How can a small protein grip a surface where charged side chains lie beside greasy ones and exposed loop backbone? Burying hydrophobic groups can drive binding, but polar groups that lose their water need new partners. That is the problem posed by this site on a bacterial DUF1971 domain-containing protein, approached here with a 78-residue minibinder. Every structure and binding effect described is computed, and none is measured.

Target sequence: MFLDPAQLPTLPANVSAYRRTPSFDEGSVPAGLLRAHDTKAGVWGRIVVESGALIYTILEPQAQRWRLEPGVDGVIEPEVRHEVRPEGAVRFFVEFLRA

Starting binder: SEREIRRLVRRIARKILRELPDYEDMVNVMFGAAGDTNPRPLIMYFRFFLREEKNVSEELRREVEEFIRYLKRLLRQQ

The two are predicted to dock like this:
């Protein structure tokens, strides 16, 4: 069951992107994203789907899932455990942001 | 071979962090999982690194280029 995109976390106004990953497809998604993972304190992420779809899960306290697609960005809050999984063919990248 | 690839990835990742301390989240995403030993994605990740990160030592650039060449040889053997 996927949650409404309106329930996704939002980025604070005071963060700016400082790095991005390459674009991944379903065959090149790194294991670090497929397994439970978090970012360091103060580091936000934005998951941007270029084509296809990506299932984004925030794991704790209970699993919350969204289907990300072009125009529906994921937001990774600092230190929050999460993972992604392709839903078929996909292209996406992650931006890292900080104040 | 997978064990060797994993060892080399970890060694290069440590050197990257020495020169770029704020690259830790990138390392964790792209190189941090012990199971990422597939040569094709690794080549893509390290090519991206070389293209985007201009402020690294010539020595580190050569090590990454050499590793990419090694990975390409592994693909040809498949």
């Amino acid at each position: 069951m996927f949650l409404d995109p309106a329930q996704l976390p939002t980025l604070p106004a005071n963060v700016s992107a400082y790095r991005r990953t390459p674009s991944f497809d379903e065959g090149s998604v790194p294991a670090g994203l497929l397994r439970a993972h978090d970012t360091k304190a103060g580091v936000w992420g934005r998951i941007v789907v270029e084509s296809g779809a990506l299932i984004y899960t925030i794991l704790e306290p209970q699993a919350q899932r969204w289907r990300l697609e072009p125009g529906v960005d994921g937001v990774i809050e600092p230190e929050v455990r999460h993972e992604v999984r392709p839903e078929g063919a996909v292209r996406f990248f992650v931006e890292f942001l900080r104040a | 071979s997978e064990r060797e690839i994993r060892r080399l990835v970890r060694r290069i990742a440590r050197k990257i962090l020495r020169e770029l301390p704020d690259y830790e989240d990138m390392v964790n995403v792209m190189f941090g999982a012990a199971g990422d030993t597939n040569p094709r994605p690794l080549i893509m990740y390290f090519r991206f690194f070389l293209r985007e990160e201009k402020n690294v030592s010539e020595e580190l650039r050569r090590e990454v280029e050499e590793f990419i060449r090694y990975l390409k040889r592994l693909l040809r053997q498949q």

Substitutions are always in the binder. Each variant is built on and compared with the reference, meaning the best design so far, initially the starting binder.

Q: Met26Val, Asn28Phe and Ala33Ile all fall in the binder's second helix. Met26 rests against the target's Arg19, Arg20, Thr21 and Phe96, while the other two only graze the target. Does predicted binding go down?

A: Yes, sharply. Val26 keeps only the target's Arg19 and Phe96, and Phe28 and Ile33 make no lasting contact. Losing methionine's reach is a plausible cause, though the three effects cannot be separated.

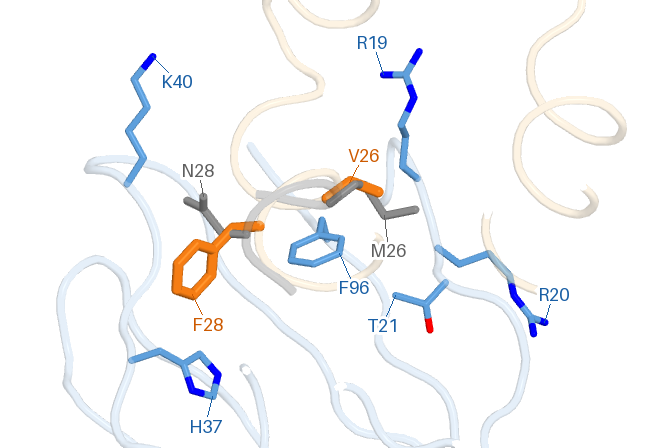
Met26Val and Asn28Phe near the target's Arg19, Arg20, Thr21 and Phe96, with old side chains gray, new ones orange and target residues blue. Throughout, dashed lines are the polar contacts of just the one model drawn; a bond that most other predictions lack is treated as absent in the text.

Q: Are Met26Val, Val29Ile and Asp36Ser together likely to reinforce the interaction? Val29 touches the target's Leu33, while Asp36, in a loop, lies against the target's Pro30 and hydrogen-bonds to its Ala31 backbone.

A: No, it is predicted to be badly undermined. Ile29 adds the target's Pro30 and Phe96, but Val26 again loses Arg20 and Thr21, and Ser36 holds nothing steadily. The losses apparently outweigh the added packing.

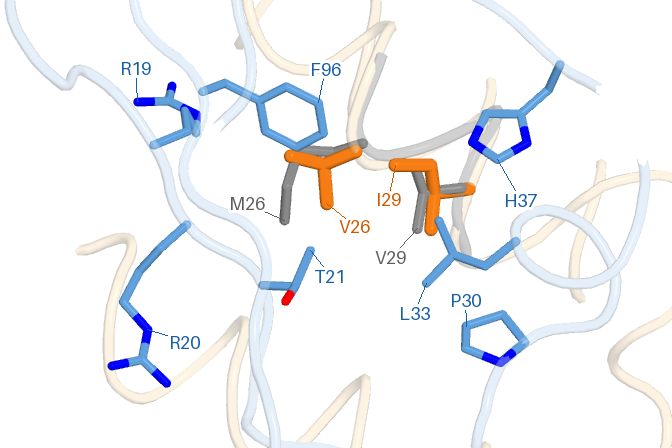
Val29Ile and Met26Val with the target's Arg19, Arg20, Thr21, Pro30, Leu33 and Phe96.

Q: Is weaker binding expected from Asp36Ile alone, replacing the aspartate that contacts the target's Pro30 and Ala31?

A: Yes, weaker binding is predicted. Ile36 still meets Pro30 but loses the hydrogen bond to Ala31, suggesting that a hydrophobic side chain is a poor trade beside this exposed backbone.

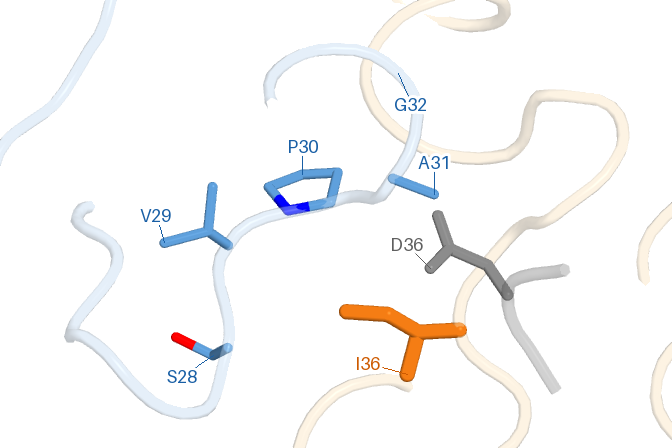
Asp36Ile beside the target's loop from Ser28 to Gly32.

Q: Tyr45, in the binder's third helix, leans on the target's Phe24 and Pro30 and hydrogen-bonds to its Ser28 backbone. After Tyr45Trp, does predicted binding fall?

A: Yes, it falls. Trp45 adds the target's Pro22 but gives up the hydrogen bond, and binder Asp25 slips away from the target's Thr39, Lys40 and Val43. The bulkier ring may shift how the binder sits.

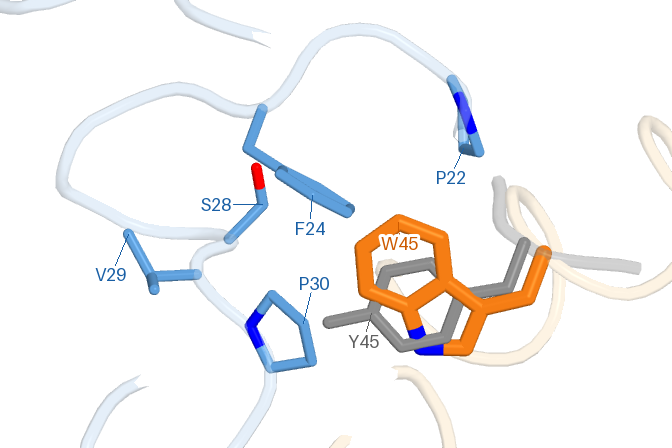
Tyr45Trp with the target's Pro22, Phe24, Ser28 and Pro30.

Q: Is Val29Tyr predicted to strengthen the interaction, given that the valine touches only the target's Leu33?

A: No, it likely weakens it. Tyr29 also reaches the target's His37, Thr39, Val94 and Phe96, with hydrogen bonds to His37 and His82. These richer contacts do not explain the result, although burying a large polar ring may carry a cost.

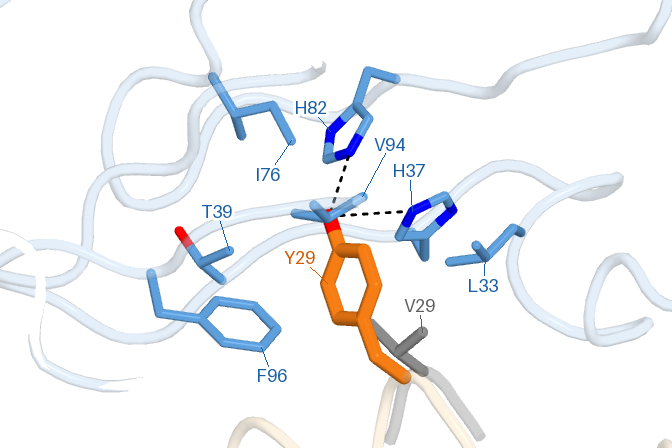
Val29Tyr among the target's Leu33, His37, Thr39, His82, Val94 and Phe96.

Q: Should Leu20Phe, Glu24Val and Ala34Arg be expected to bind less well than the reference? Glu24 forms a salt bridge with the target's Lys40, while Leu20 and Ala34 brush its Arg19 and Arg35, respectively.

A: Yes, much weaker binding is expected. Val24 touches Lys40 without pairing with its charge, Arg34 sits close to the like-charged Arg35, and Phe20 finds no stable partner. Binder Asp22 also loses its bonds to the target's Arg19. Poorer charge matching is the likely theme.

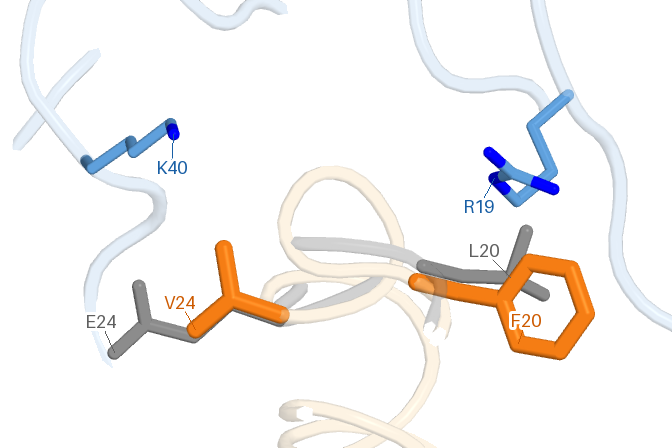
Glu24Val and Leu20Phe with the target's Lys40 and Arg19.

Q: Ala33, in the second helix, only skims the target's Gly32 and Arg35. With Ala33Ile alone, does predicted binding drop?

A: No, it rises instead, and this variant becomes the reference. Ile33 makes no steady target contact, so the interface offers no explanation. The substitution now looks an unlikely cause of the earlier loss alongside Met26Val and Asn28Phe.

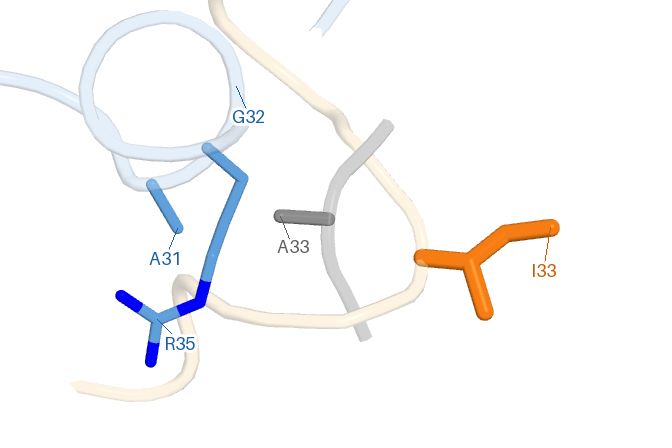
Ala33Ile near the target's Ala31, Gly32 and Arg35.

Q: Glu53, in a binder loop, forms a salt bridge with the target's Arg19. Is Glu53Asp expected to reinforce binding?

A: No, it is predicted to undermine it. Asp53 keeps the charge but loses the bridge, probably because it is one carbon too short.

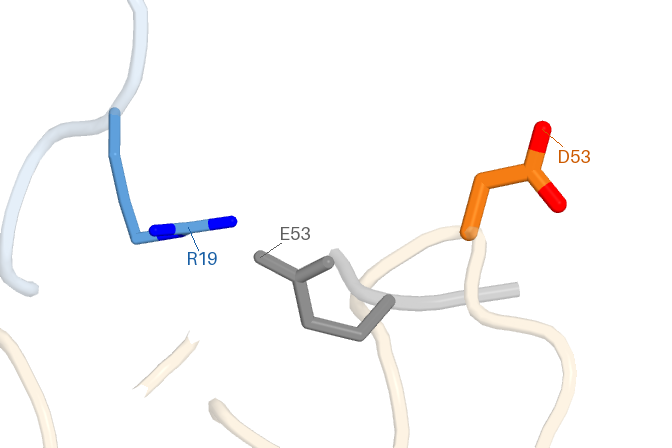
Glu53Asp and the target's Arg19.

Q: Is weaker binding expected from Leu20Glu, Glu24Asp and Glu53Arg? Leu20 grazes the target's Arg19, and Glu24 and Glu53 pair with its Lys40 and Arg19, respectively.

A: Yes, weaker binding is predicted. Asp24 retains its salt bridge and Glu20 makes no lasting contact, while Arg53 brings positive charge near Arg19. Repulsion there is a plausible contributor, though it is not tested alone.

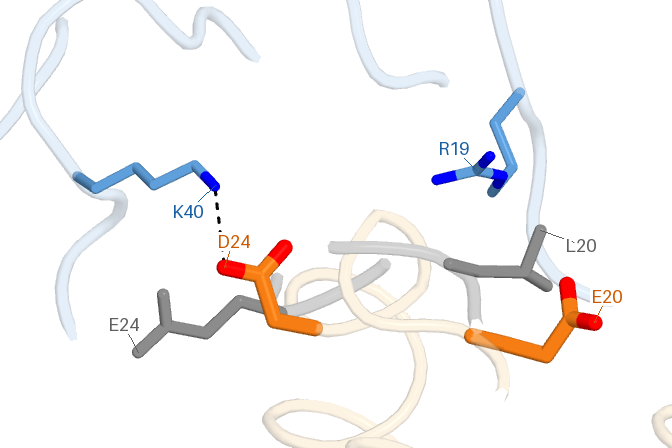
Glu24Asp and Leu20Glu with the target's Lys40 and Arg19.

Q: After Asp25Glu, Gly32Ser and Phe48His, does predicted binding go down? In the second helix, Asp25 lies against the target's Thr39, Val43 and Phe96 and hydrogen-bonds to its Lys40 backbone, while Gly32 has no steady partner. Phe48, in the third helix, covers the target's Arg20, Thr21 and Pro22.

A: No, it goes up, and all three enter the reference. Glu25 keeps the aspartate's contacts, Ser32 forms backbone-to-backbone hydrogen bonds with the target's Ala31 and Gly32, and His48 preserves the ring's packing while bonding to the Arg20 backbone. Binder Val29 moves from the target's Leu33 to Thr21 and Phe96, and binder Asp36 loses its hydrogen bond. Satisfying more target backbone may explain the gain, but no single substitution can take the credit.

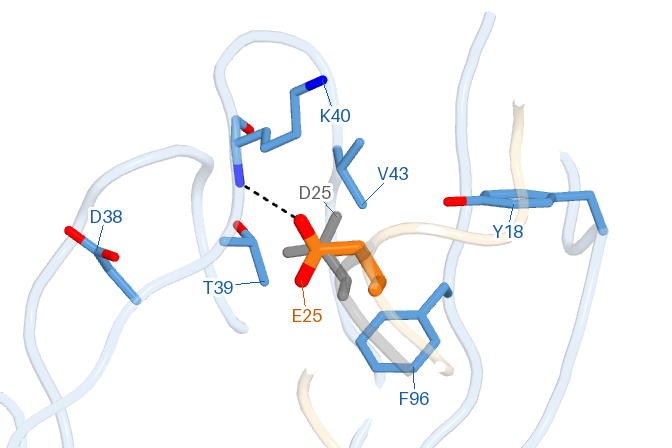
Asp25Glu with the target's Thr39, Lys40, Val43 and Phe96.

Q: Are Val29Ile, Met30Val and Gln77Arg predicted to strengthen the interaction? Val29 now touches the target's Thr21 and Phe96, whereas Met30 and Gln77 have no steady contact.

A: No, they likely weaken it. Ile29 trades the target's Phe96 for Leu33, and the other two remain unengaged. The contacts say little about why, though valine suits a helix less well than methionine.

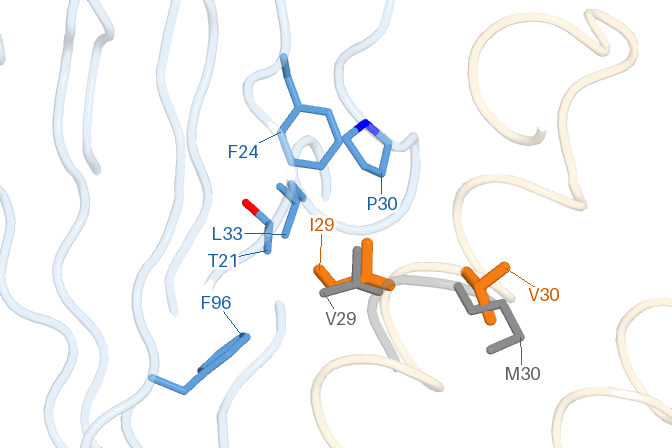
Val29Ile and Met30Val near the target's Thr21, Phe24, Pro30, Leu33 and Phe96.

Q: Asp22, in the loop before the second helix, forms salt bridges with the target's Arg19 and Arg98, plus a backbone hydrogen bond to Arg19. Should Asp22Ala be expected to bind less well?

A: Yes, weaker binding is expected. The backbone bond survives but both bridges vanish, suggesting that the carboxylate itself matters.

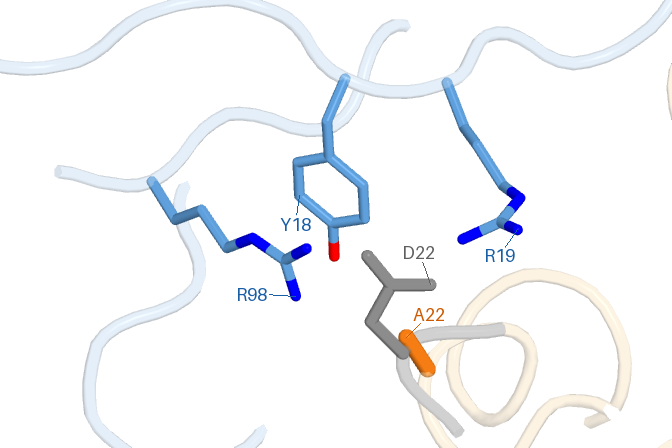
Asp22Ala with the target's Arg19 and Arg98.

Q: With Val29Ile alone, replacing the valine against the target's Thr21 and Phe96, does predicted binding fall?

A: No, it stays about level, and the reference is unchanged. Ile29 keeps both partners and adds the target's Leu33. The extra carbon seems tolerated, pointing to the accompanying substitutions in the earlier Val29Ile variants.

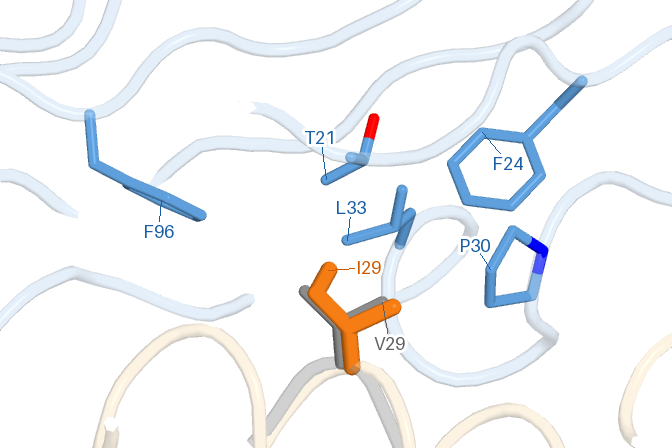
Val29Ile with the target's Thr21, Leu33 and Phe96.

Q: Glu25 nestles against the target's Thr39, Val43 and Phe96 and bonds to its Lys40 backbone. Is Glu25Tyr likely to reinforce the interaction?

A: No, it is predicted to be severely undermined. Tyr25 hydrogen-bonds to the target's His37 but abandons Lys40 and Val43, and binder Val29 loses its packing. This spot appears to suit a slim acid better than a bulky ring.

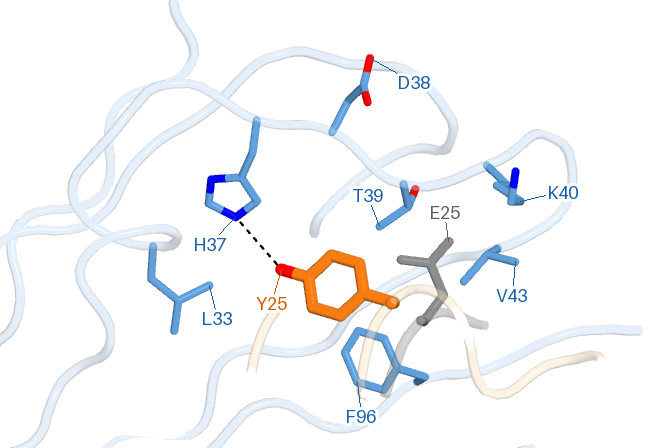
Glu25Tyr among the target's His37, Thr39, Lys40, Val43 and Phe96.

Q: His48 lies across the target's Arg20, Thr21 and Pro22, bonding to the Arg20 backbone. Is weaker binding expected from His48Val?

A: Yes, far weaker binding is predicted. Val48 reaches only Pro22, and binder Ser32 loses its backbone bonds. Phenylalanine and histidine both span this stretch, so a ring's reach probably matters.

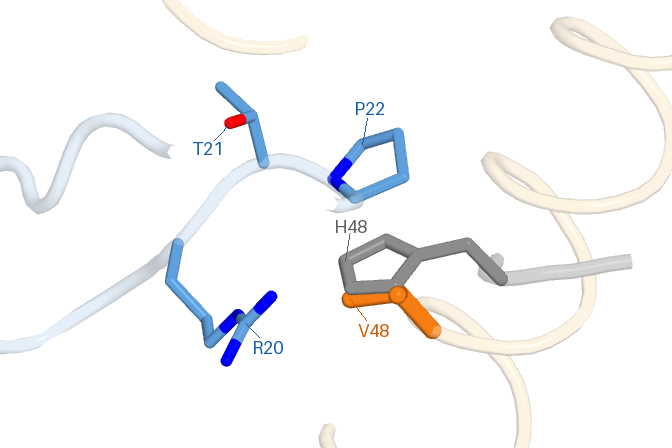
His48Val with the target's Arg20, Thr21 and Pro22.

Q: After Tyr23His, Glu24Asp and Glu53Tyr, does predicted binding go down? Tyr23 rests on the target's Arg19, Glu53 pairs with that same arginine, and Glu24 pairs with the target's Lys40.

A: Yes, steeply. The binder cannot be placed reliably, so no new contacts can be described. Altering two partners of Arg19 at once may be responsible.

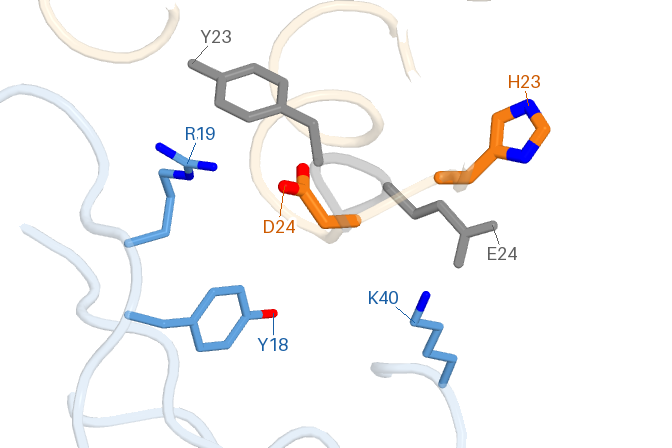
Glu24Asp and Tyr23His near the target's Tyr18, Arg19 and Lys40.

The best design overall carries Asp25Glu, Gly32Ser, Ala33Ile and Phe48His. It is predicted to bind better than the starting binder, through a confidently modelled interface.

Final binder: SEREIRRLVRRIARKILRELPDYEEMVNVMFSIAGDTNPRPLIMYFRHFLREEKNVSEELRREVEEFIRYLKRLLRQQ

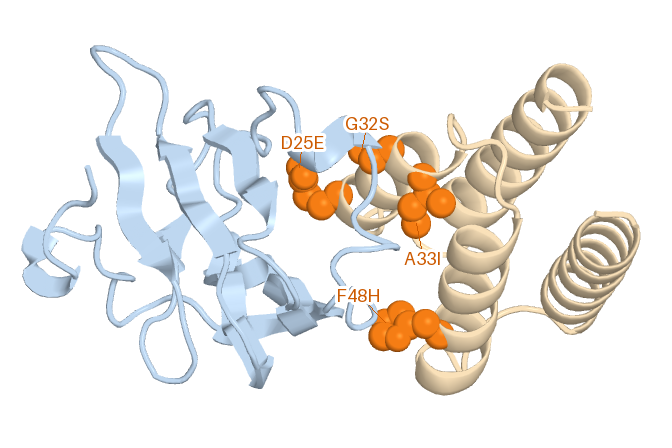
The final complex, with the target pale blue, the binder pale orange and side chains that differ from the start as orange spheres.

The predictions favor acids facing the target's basic residues: binder Asp22 for Arg19 and Arg98, the full length of Glu53 for Arg19, and an acid at position 24 for Lys40. Binder Tyr23 and Met26 supply packing around the target's Arg19, with the methionine extending to Thr21 and Phe96. Position 25 suits an acid that bonds to the target's Lys40 backbone, position 29 valine or isoleucine, and position 48 a ring, such as histidine, over the target's Arg20 to Pro22. Binder Ser32 and Ile33 meet the target's loop from Pro30 to Gly32. Asp36 and Tyr45 are preferred to the replacements tried, although neither holds a steady contact in the final model.

The predictions disfavor tyrosine at binder positions 25 and 29 and shortened side chains at 48 and 53. Less certainly, since these come only in combinations, they disfavor valine at 26 and positive charge near the target's arginines.